# Substitutions in a minibinder against YabP

The target was sporulation protein YabP from Eubacteriales.

Target sequence: MEEKVVNISHKLILDNRKEASVTGVKDVISFDEKEILLQTADGKLQIRGSGLHVKGLNLEKGEAALAGHVDSLVYLSKDSPRKEEPLFTRLFR

Starting binder: SEVERLDREIRGLLREVRRLIRRAAREVRRPGSPLGRPVRMFARFLAYLRRSHRRIMENITPGSVDALKFVRRNLLELREQVKEIIRRA

Here is the predicted structure of the unmutated complex.
Amino acid sequence: MEEKVVNISHKLILDNRKEASVTGVKDVISFDEKEILLQTADGKLQIRGSGLHVKGLNLEKGEAALAGHVDSLVYLSKDSPRKEEPLFTRLFR
Amino acid sequence: SEVERLDREIRGLLREVRRLIRRAAREVRRPGSPLGRPVRMFARFLAYLRRSHRRIMENITPGSVDALKFVRRNLLELREQVKEIIRRA
Repeated sequence: MEEKVVNISHKLILDNRKEASVTGVKDVISFDEKEILLQTADGKLQIRGSGLHVKGLNLEKGEAALAGHVDSLVYLSKDSPRKEEPLFTRLFR
Repeated sequence: SEVERLDREIRGLLREVRRLIRRAAREVRRPGSPLGRPVRMFARFLAYLRRSHRRIMENITPGSVDALKFVRRNLLELREQVKEIIRRA
């Protein structure tokens, strides 16, 4: 089973807040010097900082290597069925 | 100059990789193919590298050569990953 479909677990290694190694990357949603947004096996990962850039991207392995100055890493949402909330978001907050 | 040489190489790589990604998209022809997402991600990464290249050329600094070398290296690696997708398709 595990040989045919390799679902790489999601790991994040942050080295001195200057380099990041990310596994389990399923998609890269956006790239910016101040923000990189990744779809991972364990949710959307938002990386913010300055001078952020991609050192390497291996899609088959689901791996990304990033560099720059990392200020924060936030997991936004893994699986959020928010359909009942859009109107409330607009109407009251 | 080194900047002009790197600029020329990067422009050529951008065109070549774009062509390869379009071919890969055609070769991954089945709905729901597991290769469709990789190809879409390659397309987004290429767009990022193109933007990075443009920004570097718009404001040349002492570090621009190293920044352009990073762009070139990423394009070379992306090219090989796209070629591999095409070969396996």

All structures and outcomes here are computed predictions, and none was measured.

## Step 1: P38L/F70E/R73K

P38L/F70E/R73K probably improved binding greatly over the starting binder, going by the prediction. On binder helix 3, Phe70 had only grazed target His53, whereas Glu70 hydrogen-bonded to it and lay against target Lys55, a plausible spot for a negative charge. Lys73 added a hydrogen bond to the Lys55 backbone. On helix 2, Leu38 kept proline's contact with target Leu59, although binder Met41 lost some packing. No substitution was isolated, and all three went into the new parent.

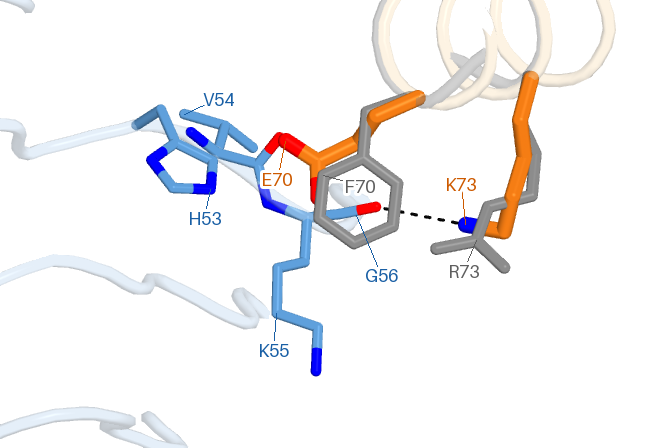
F70E and R73K near target His53 and Lys55, with old side chains in gray (laid onto the new pose), new ones in orange and target residues in blue. Here and below, any dashes link polar atoms that lie close in one sampled model; only those that persist from model to model count as bonds in the text.

## Step 2: Y48E/E70W

Per the modelling, Y48E/E70W appeared to compromise binding severely. In the parent, Tyr48 on helix 2 rested against target Phe31 and Val54 and hydrogen-bonded to the Val54 backbone. The variant could not be placed reliably, so the reasons are inferred: glutamate would bring a charge to that hydrophobic patch, while Trp70 would remove the carboxylate facing target His53. The parent was kept.

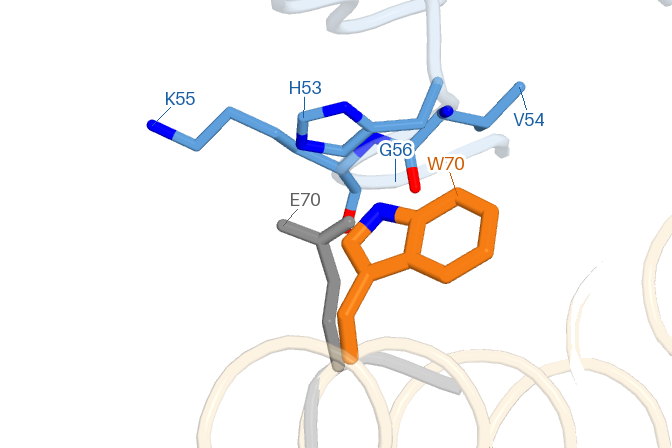
E70W near target His53 and Lys55, with the variant laid onto the parent's pose.

## Step 3: A25I/R44K

When introduced into this binder, A25I/R44K had essentially no effect on predicted binding. Lys44 on helix 2 reproduced arginine's salt bridge to target Asp27 and its hydrogen bond to the Val28 backbone, suggesting that either long, positive side chain could serve. Position 25 on helix 1 made no lasting target contact in either form. Neither substitution was carried forward.

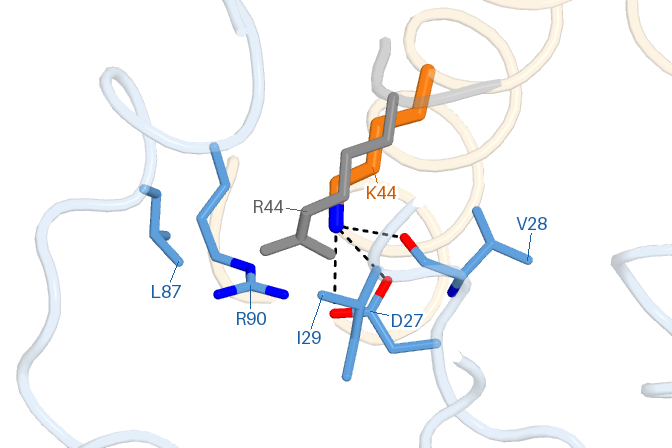
R44K beside target Asp27, Val28 and Ile29.

## Step 4: F42V/E70H

Where F42V/E70H was made, the binder's predicted affinity fell sharply. Val42 on helix 2 still touched target Leu59, as phenylalanine had, but His70 lost glutamate's contacts with target His53 and Lys55. That made position 70 the likelier cause, though the two were not separated. The parent stayed.

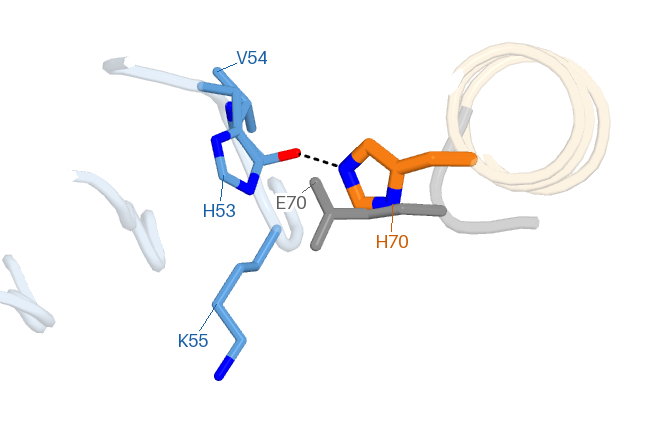
E70H alongside target His53, Val54 and Lys55.

## Step 5: L38H/Y48L

L38H/Y48L probably impaired binding badly, according to the calculation, and was dropped. No dependable bound arrangement emerged. Histidine would offer target Leu59 a more polar neighbour than Leu38, and leucine at binder position 48 would lack both the ring that met target Phe31 and the hydroxyl available for hydrogen bonding.

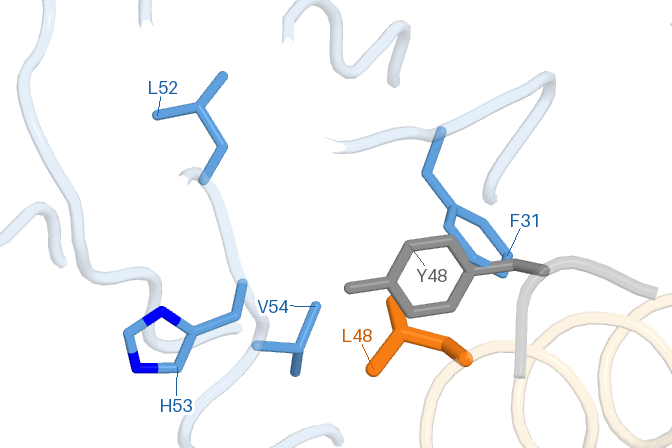
Y48L near target Phe31 and Val54.

## Step 6: R22V/F45I/K73Y

In the predictions, R22V/F45I/K73Y appeared to weaken binding greatly. Phe45 on helix 2 had spanned target Phe31, Val54 and Leu57. The shorter, branched Ile45 reached Val28 and Leu57 instead, perhaps leaving the hydrophobic patch poorly covered. Binder Tyr73 also gave up the hydrogen bond to the target's Lys55 backbone, while position 22 on helix 1 had no stable contact before or after. The parent was retained.

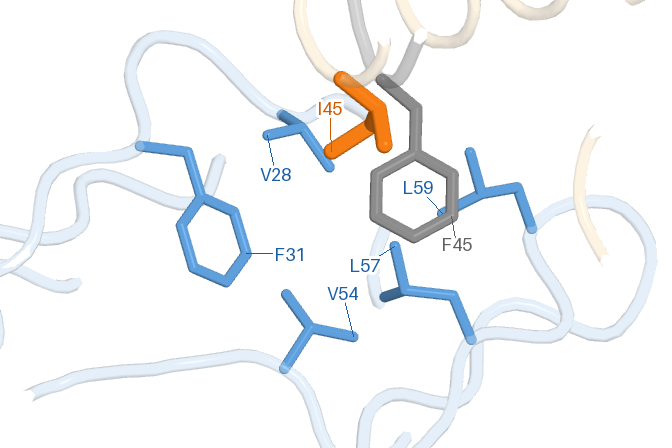
F45I among target Val28, Phe31, Val54 and Leu57.

## Step 7: R22V/R44W

When introduced into the parent, R22V/R44W strongly impaired predicted binding and was set aside. The modelled complex was too uncertain to read. Since binder Arg22 had no steady target partner, suspicion fell on Trp44, whose bulky, neutral ring could not replace arginine's charge next to target Asp27.

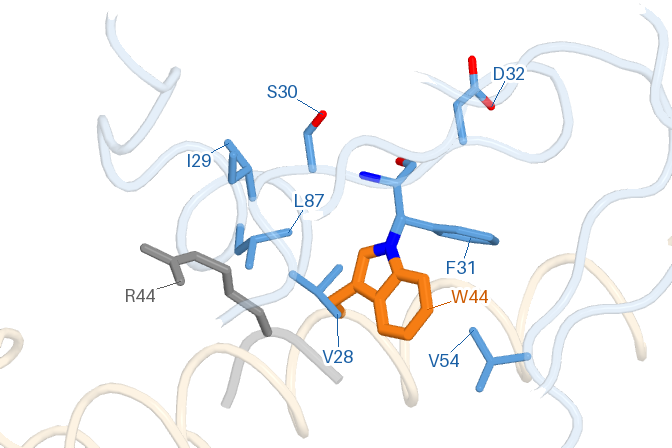
R44W near target Val28, Ile29 and Phe31.

## Step 8: R40M/Y48M/R55P

With R40M/Y48M/R55P, computed affinity dropped steeply, and the parent stood. All three sat on helix 2, and the variant had no trustworthy placement. Arg40 had made no consistent contact, but Met48 removed the aromatic ring facing target Phe31. Pro55 replaced an arginine that had touched target Glu33 and, lacking a backbone NH, may also have distorted the helix.

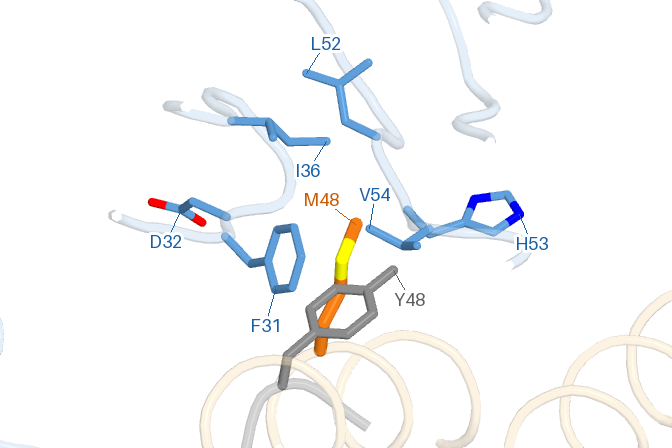
Y48M near target Phe31, His53 and Val54.

## Step 9: P34W/R44Y/N74K

P34W/R44Y/N74K probably cost much of the binding, as modelled, and was not kept. Its position on the target was unresolved. In the parent, Pro34 on helix 2 had no regular contact, while Arg44 and Asn74 (on helix 3) hydrogen-bonded to the target backbone at Val28 and Val54, respectively. Such bonds depend on reach and direction, which tyrosine and lysine may not have matched.

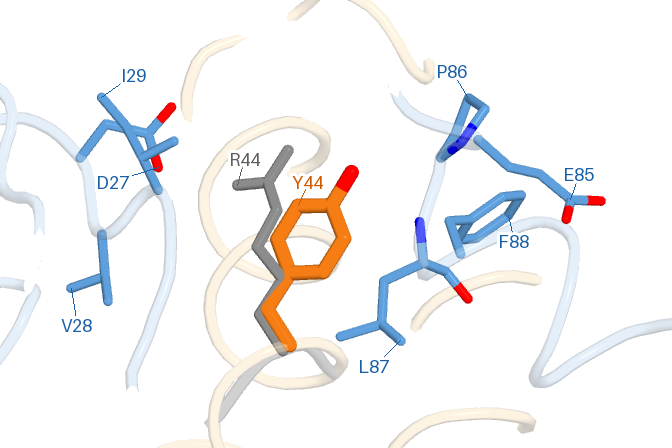
R44Y near target Asp27, Val28 and Ile29, with the variant laid onto the parent's pose.

## Step 10: R40W/R44Y/Y48F

Per the calculation, R40W/R44Y/Y48F appeared to compromise binding heavily. Phe48 kept the binder's aromatic ring but could not make tyrosine's side-chain hydrogen bond, and Tyr44 removed the charge facing target Asp27. With Trp40 added too, and no reliable complex to inspect, the cost of the missing hydroxyl alone remained unknown. The parent was unchanged.

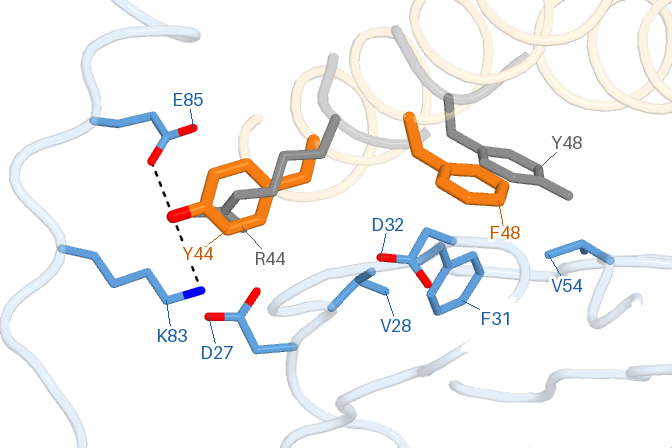
R44Y and Y48F with target Asp27, Val28, Phe31 and Val54.

## Step 11: R44N/N74D

When introduced into this binder, R44N/N74D greatly reduced expected binding and was discarded. The model settled on no convincing arrangement. Binder Asn44 was presumably too short to stand in for arginine, and Asp74, though shaped like asparagine, lacked the amide NH2 that can donate a hydrogen bond to the target's Val54 backbone.

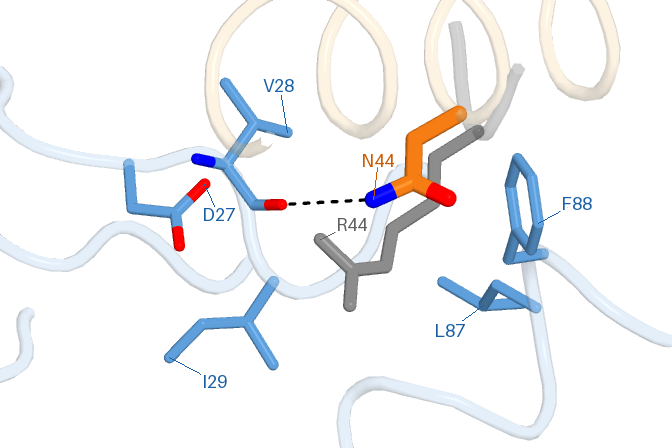
R44N beside target Asp27, Val28 and Ile29.

## Step 12: P34S/R51K/G63E

Where P34S/R51K/G63E was made, predicted affinity was roughly preserved. Arg51 on helix 2 had hydrogen-bonded to the backbone of target Phe31, whereas Lys51 merely brushed target Asp32, so that bond seemed dispensable. Binder positions 34 and 63, the latter on helix 3, had no persistent target contact either way. The parent remained in place.

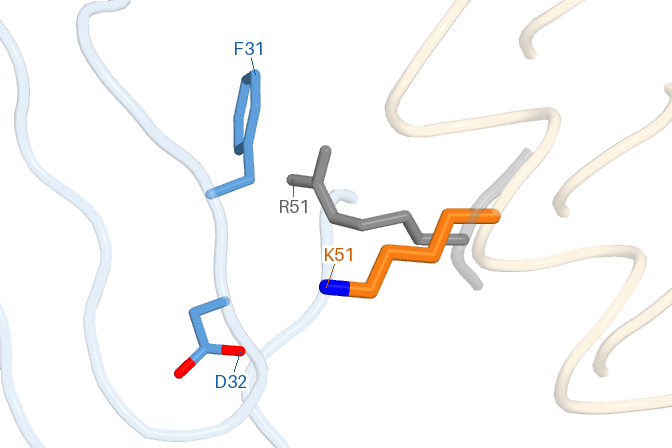
R51K next to target Phe31 and Asp32.

## Step 13: S52R/K73R

S52R/K73R probably improved binding, by the model's estimate. Ser52 on helix 2 had not engaged the target, but the longer Arg52 lay against target His53. Restoring binder Arg73 traded the hydrogen bond to the target's Lys55 backbone for a glancing touch. The added packing was the more plausible source of the gain, though it was not tested alone. This variant became the parent.

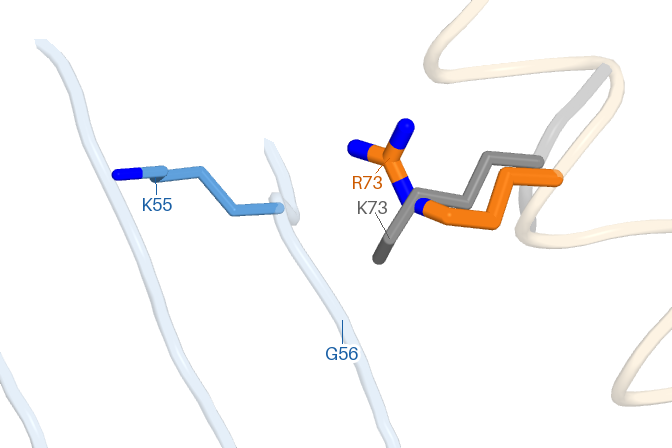
K73R next to target Lys55 and Gly56.

## Step 14: M41L/F42A

Per the modelling, M41L/F42A appeared to boost binding. On helix 2, Leu41 kept methionine's contacts with target Asp27 and Leu59 and added Leu57, while Ala42 scarcely reached Leu59. Binder Leu78 and Gln81 now packed against that same leucine, and binder Asn74 gained a hydrogen bond to the target's Lys55 backbone. Removing the phenyl ring may have let helix 3 settle closer. Both substitutions were carried forward.

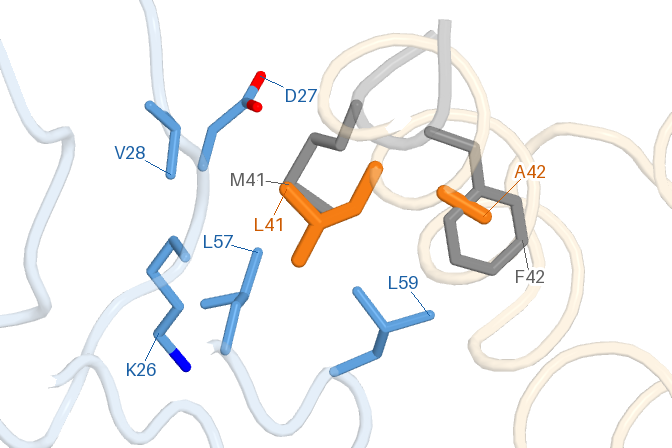
M41L and F42A near target Asp27, Leu57 and Leu59.

## Step 15: R51K/R52V/Q81Y

When introduced into the new parent, R51K/R52V/Q81Y severely impaired computed binding. Gln81 on helix 3 had hydrogen-bonded to the backbone of target Leu57 and Leu59, a job suited to an amide that both donates and accepts. Tyr81 instead bonded to target Asn58 and packed along Asn58 to Glu60. Binder Val52 also lost the contact with target His53. Those losses likely mattered more than R51K, which had been tolerated in step 12. The parent was kept.

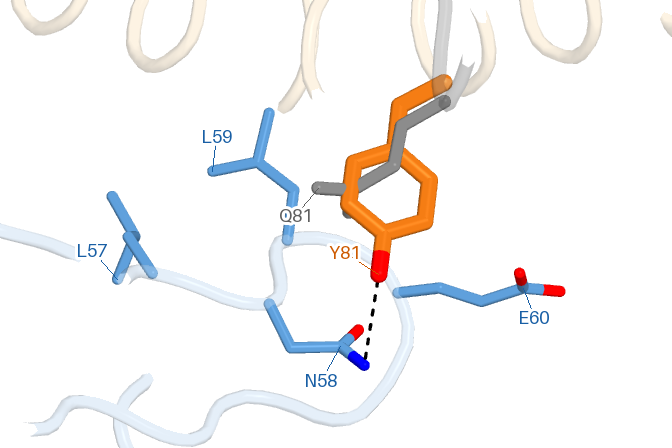
Q81Y alongside target Leu57, Asn58, Leu59 and Glu60.

## Step 16: L38N/N74E

Where L38N/N74E was made, modelled affinity slipped a long way. Binder Glu74 bonded to the target backbone at Gly56, in place of asparagine's bonds at Val54 and Lys55. Binder Asn38 still touched target Leu59 but no longer Glu60. Either the shifted hydrogen bonding or a polar group against Leu59 could have been responsible, and neither substitution was retained.

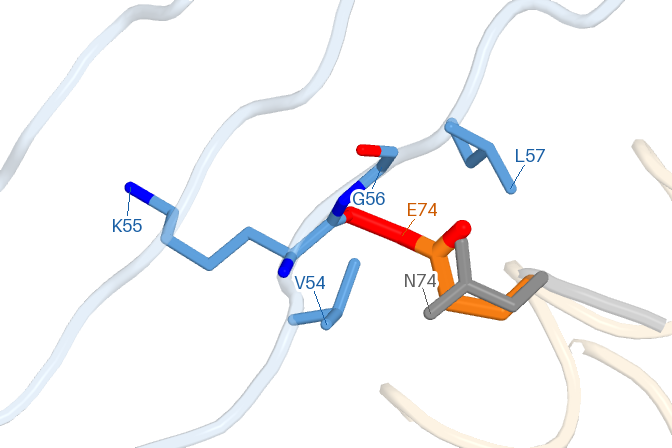
N74E alongside target Val54, Lys55 and Gly56.

## Step 17: G32D/L38M

G32D/L38M probably made no real difference to binding, as predicted. Binder Met38 covered target Leu59 and Glu60 just as leucine had, consistent with a site that accepts similar hydrophobic side chains. Position 32, in a binder loop, formed no lasting contact as glycine or aspartate. The parent stayed.

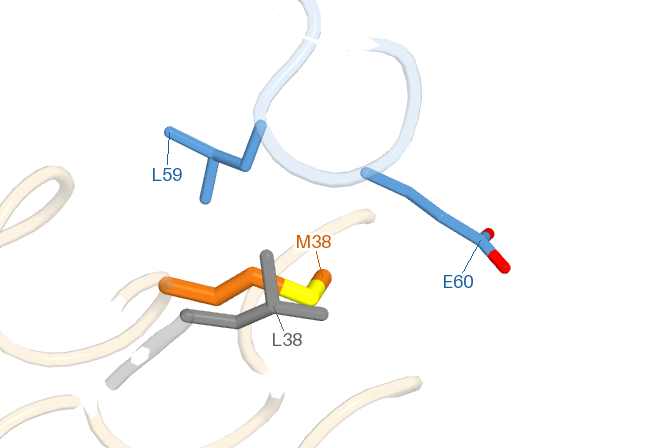
L38M beside target Leu59 and Glu60.

## Step 18: L41N/A47E/G63E

In the calculation, L41N/A47E/G63E appeared to strengthen binding. Binder Asn41 gave up packing against target Leu57 and Leu59 but hydrogen-bonded to the backbone of target Lys26 and Val28. Binder Arg44 lost its salt bridge to target Asp27, which binder Arg37 now contacted, and the Asn74 and Leu78 contacts gained in step 14 disappeared. Glu47 on helix 2 and Glu63 had no stable target partners, so the new backbone bonds were the likeliest explanation. All three substitutions were kept.

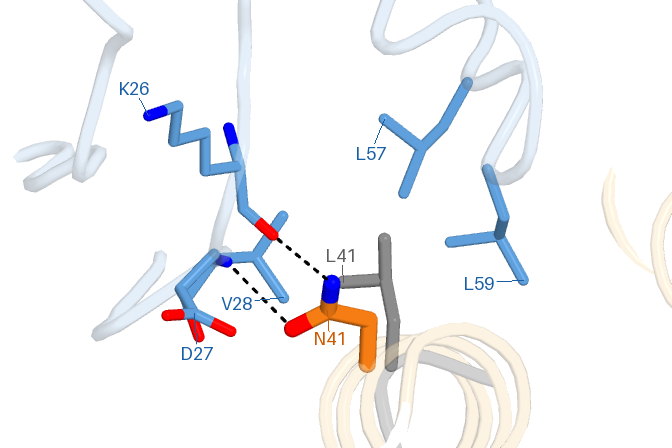
L41N among target Lys26, Asp27, Val28, Leu57 and Leu59.

## The resulting design

The step 18 variant was the best overall, with a confidently predicted interface and a ranking far above the start. Its net substitutions were P38L/M41N/F42A/A47E/S52R/G63E/F70E.

Final binder: SEVERLDREIRGLLREVRRLIRRAAREVRRPGSPLGRLVRNAARFLEYLRRRHRRIMENITPESVDALKEVRRNLLELREQVKEIIRRA

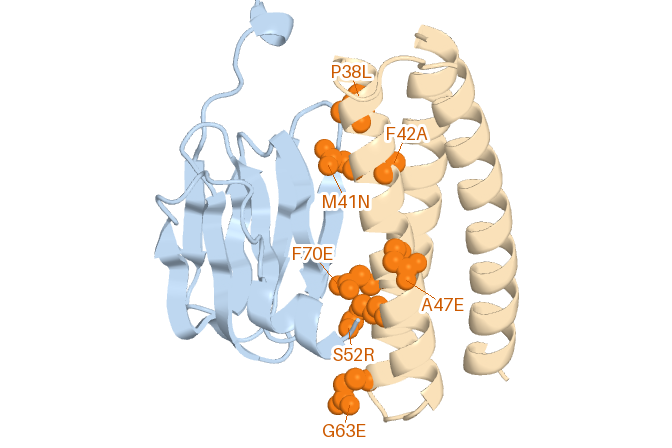
The whole final complex, with the target in pale blue, the binder in pale orange and side chains that differ from the start as orange spheres.

## What YabP wants from a binder

The predictions favored side chains that hydrogen-bond to the backbone of the target's strands. The binder's amides did much of this: Asn41 to target Lys26 and Val28, Asn74 to Val54, and Gln81 to Leu57 and Leu59. Binder position 44 suited a long, positive donor, arginine or lysine, directed at the target's Val28 backbone.

They also favored covering the target's hydrophobic residues, with binder Phe45 over Val54 and Leu57, Tyr48 over Phe31 and Val54, and leucine or methionine at position 38 against Leu59. Alanine sufficed at position 42. Around this core, binder Glu70 and Arg52 met target His53, while binder Arg37, Arg55 and Arg88 formed salt bridges with target Asp27, Glu33 and Glu60, respectively.

The predictions disfavored binders that replaced Tyr48, Phe45, Glu70, Asn74 or Gln81, put a neutral residue at position 44 or a polar one at 38, or placed proline at 55. Each of those changes came with other substitutions, so their individual costs remain inferences.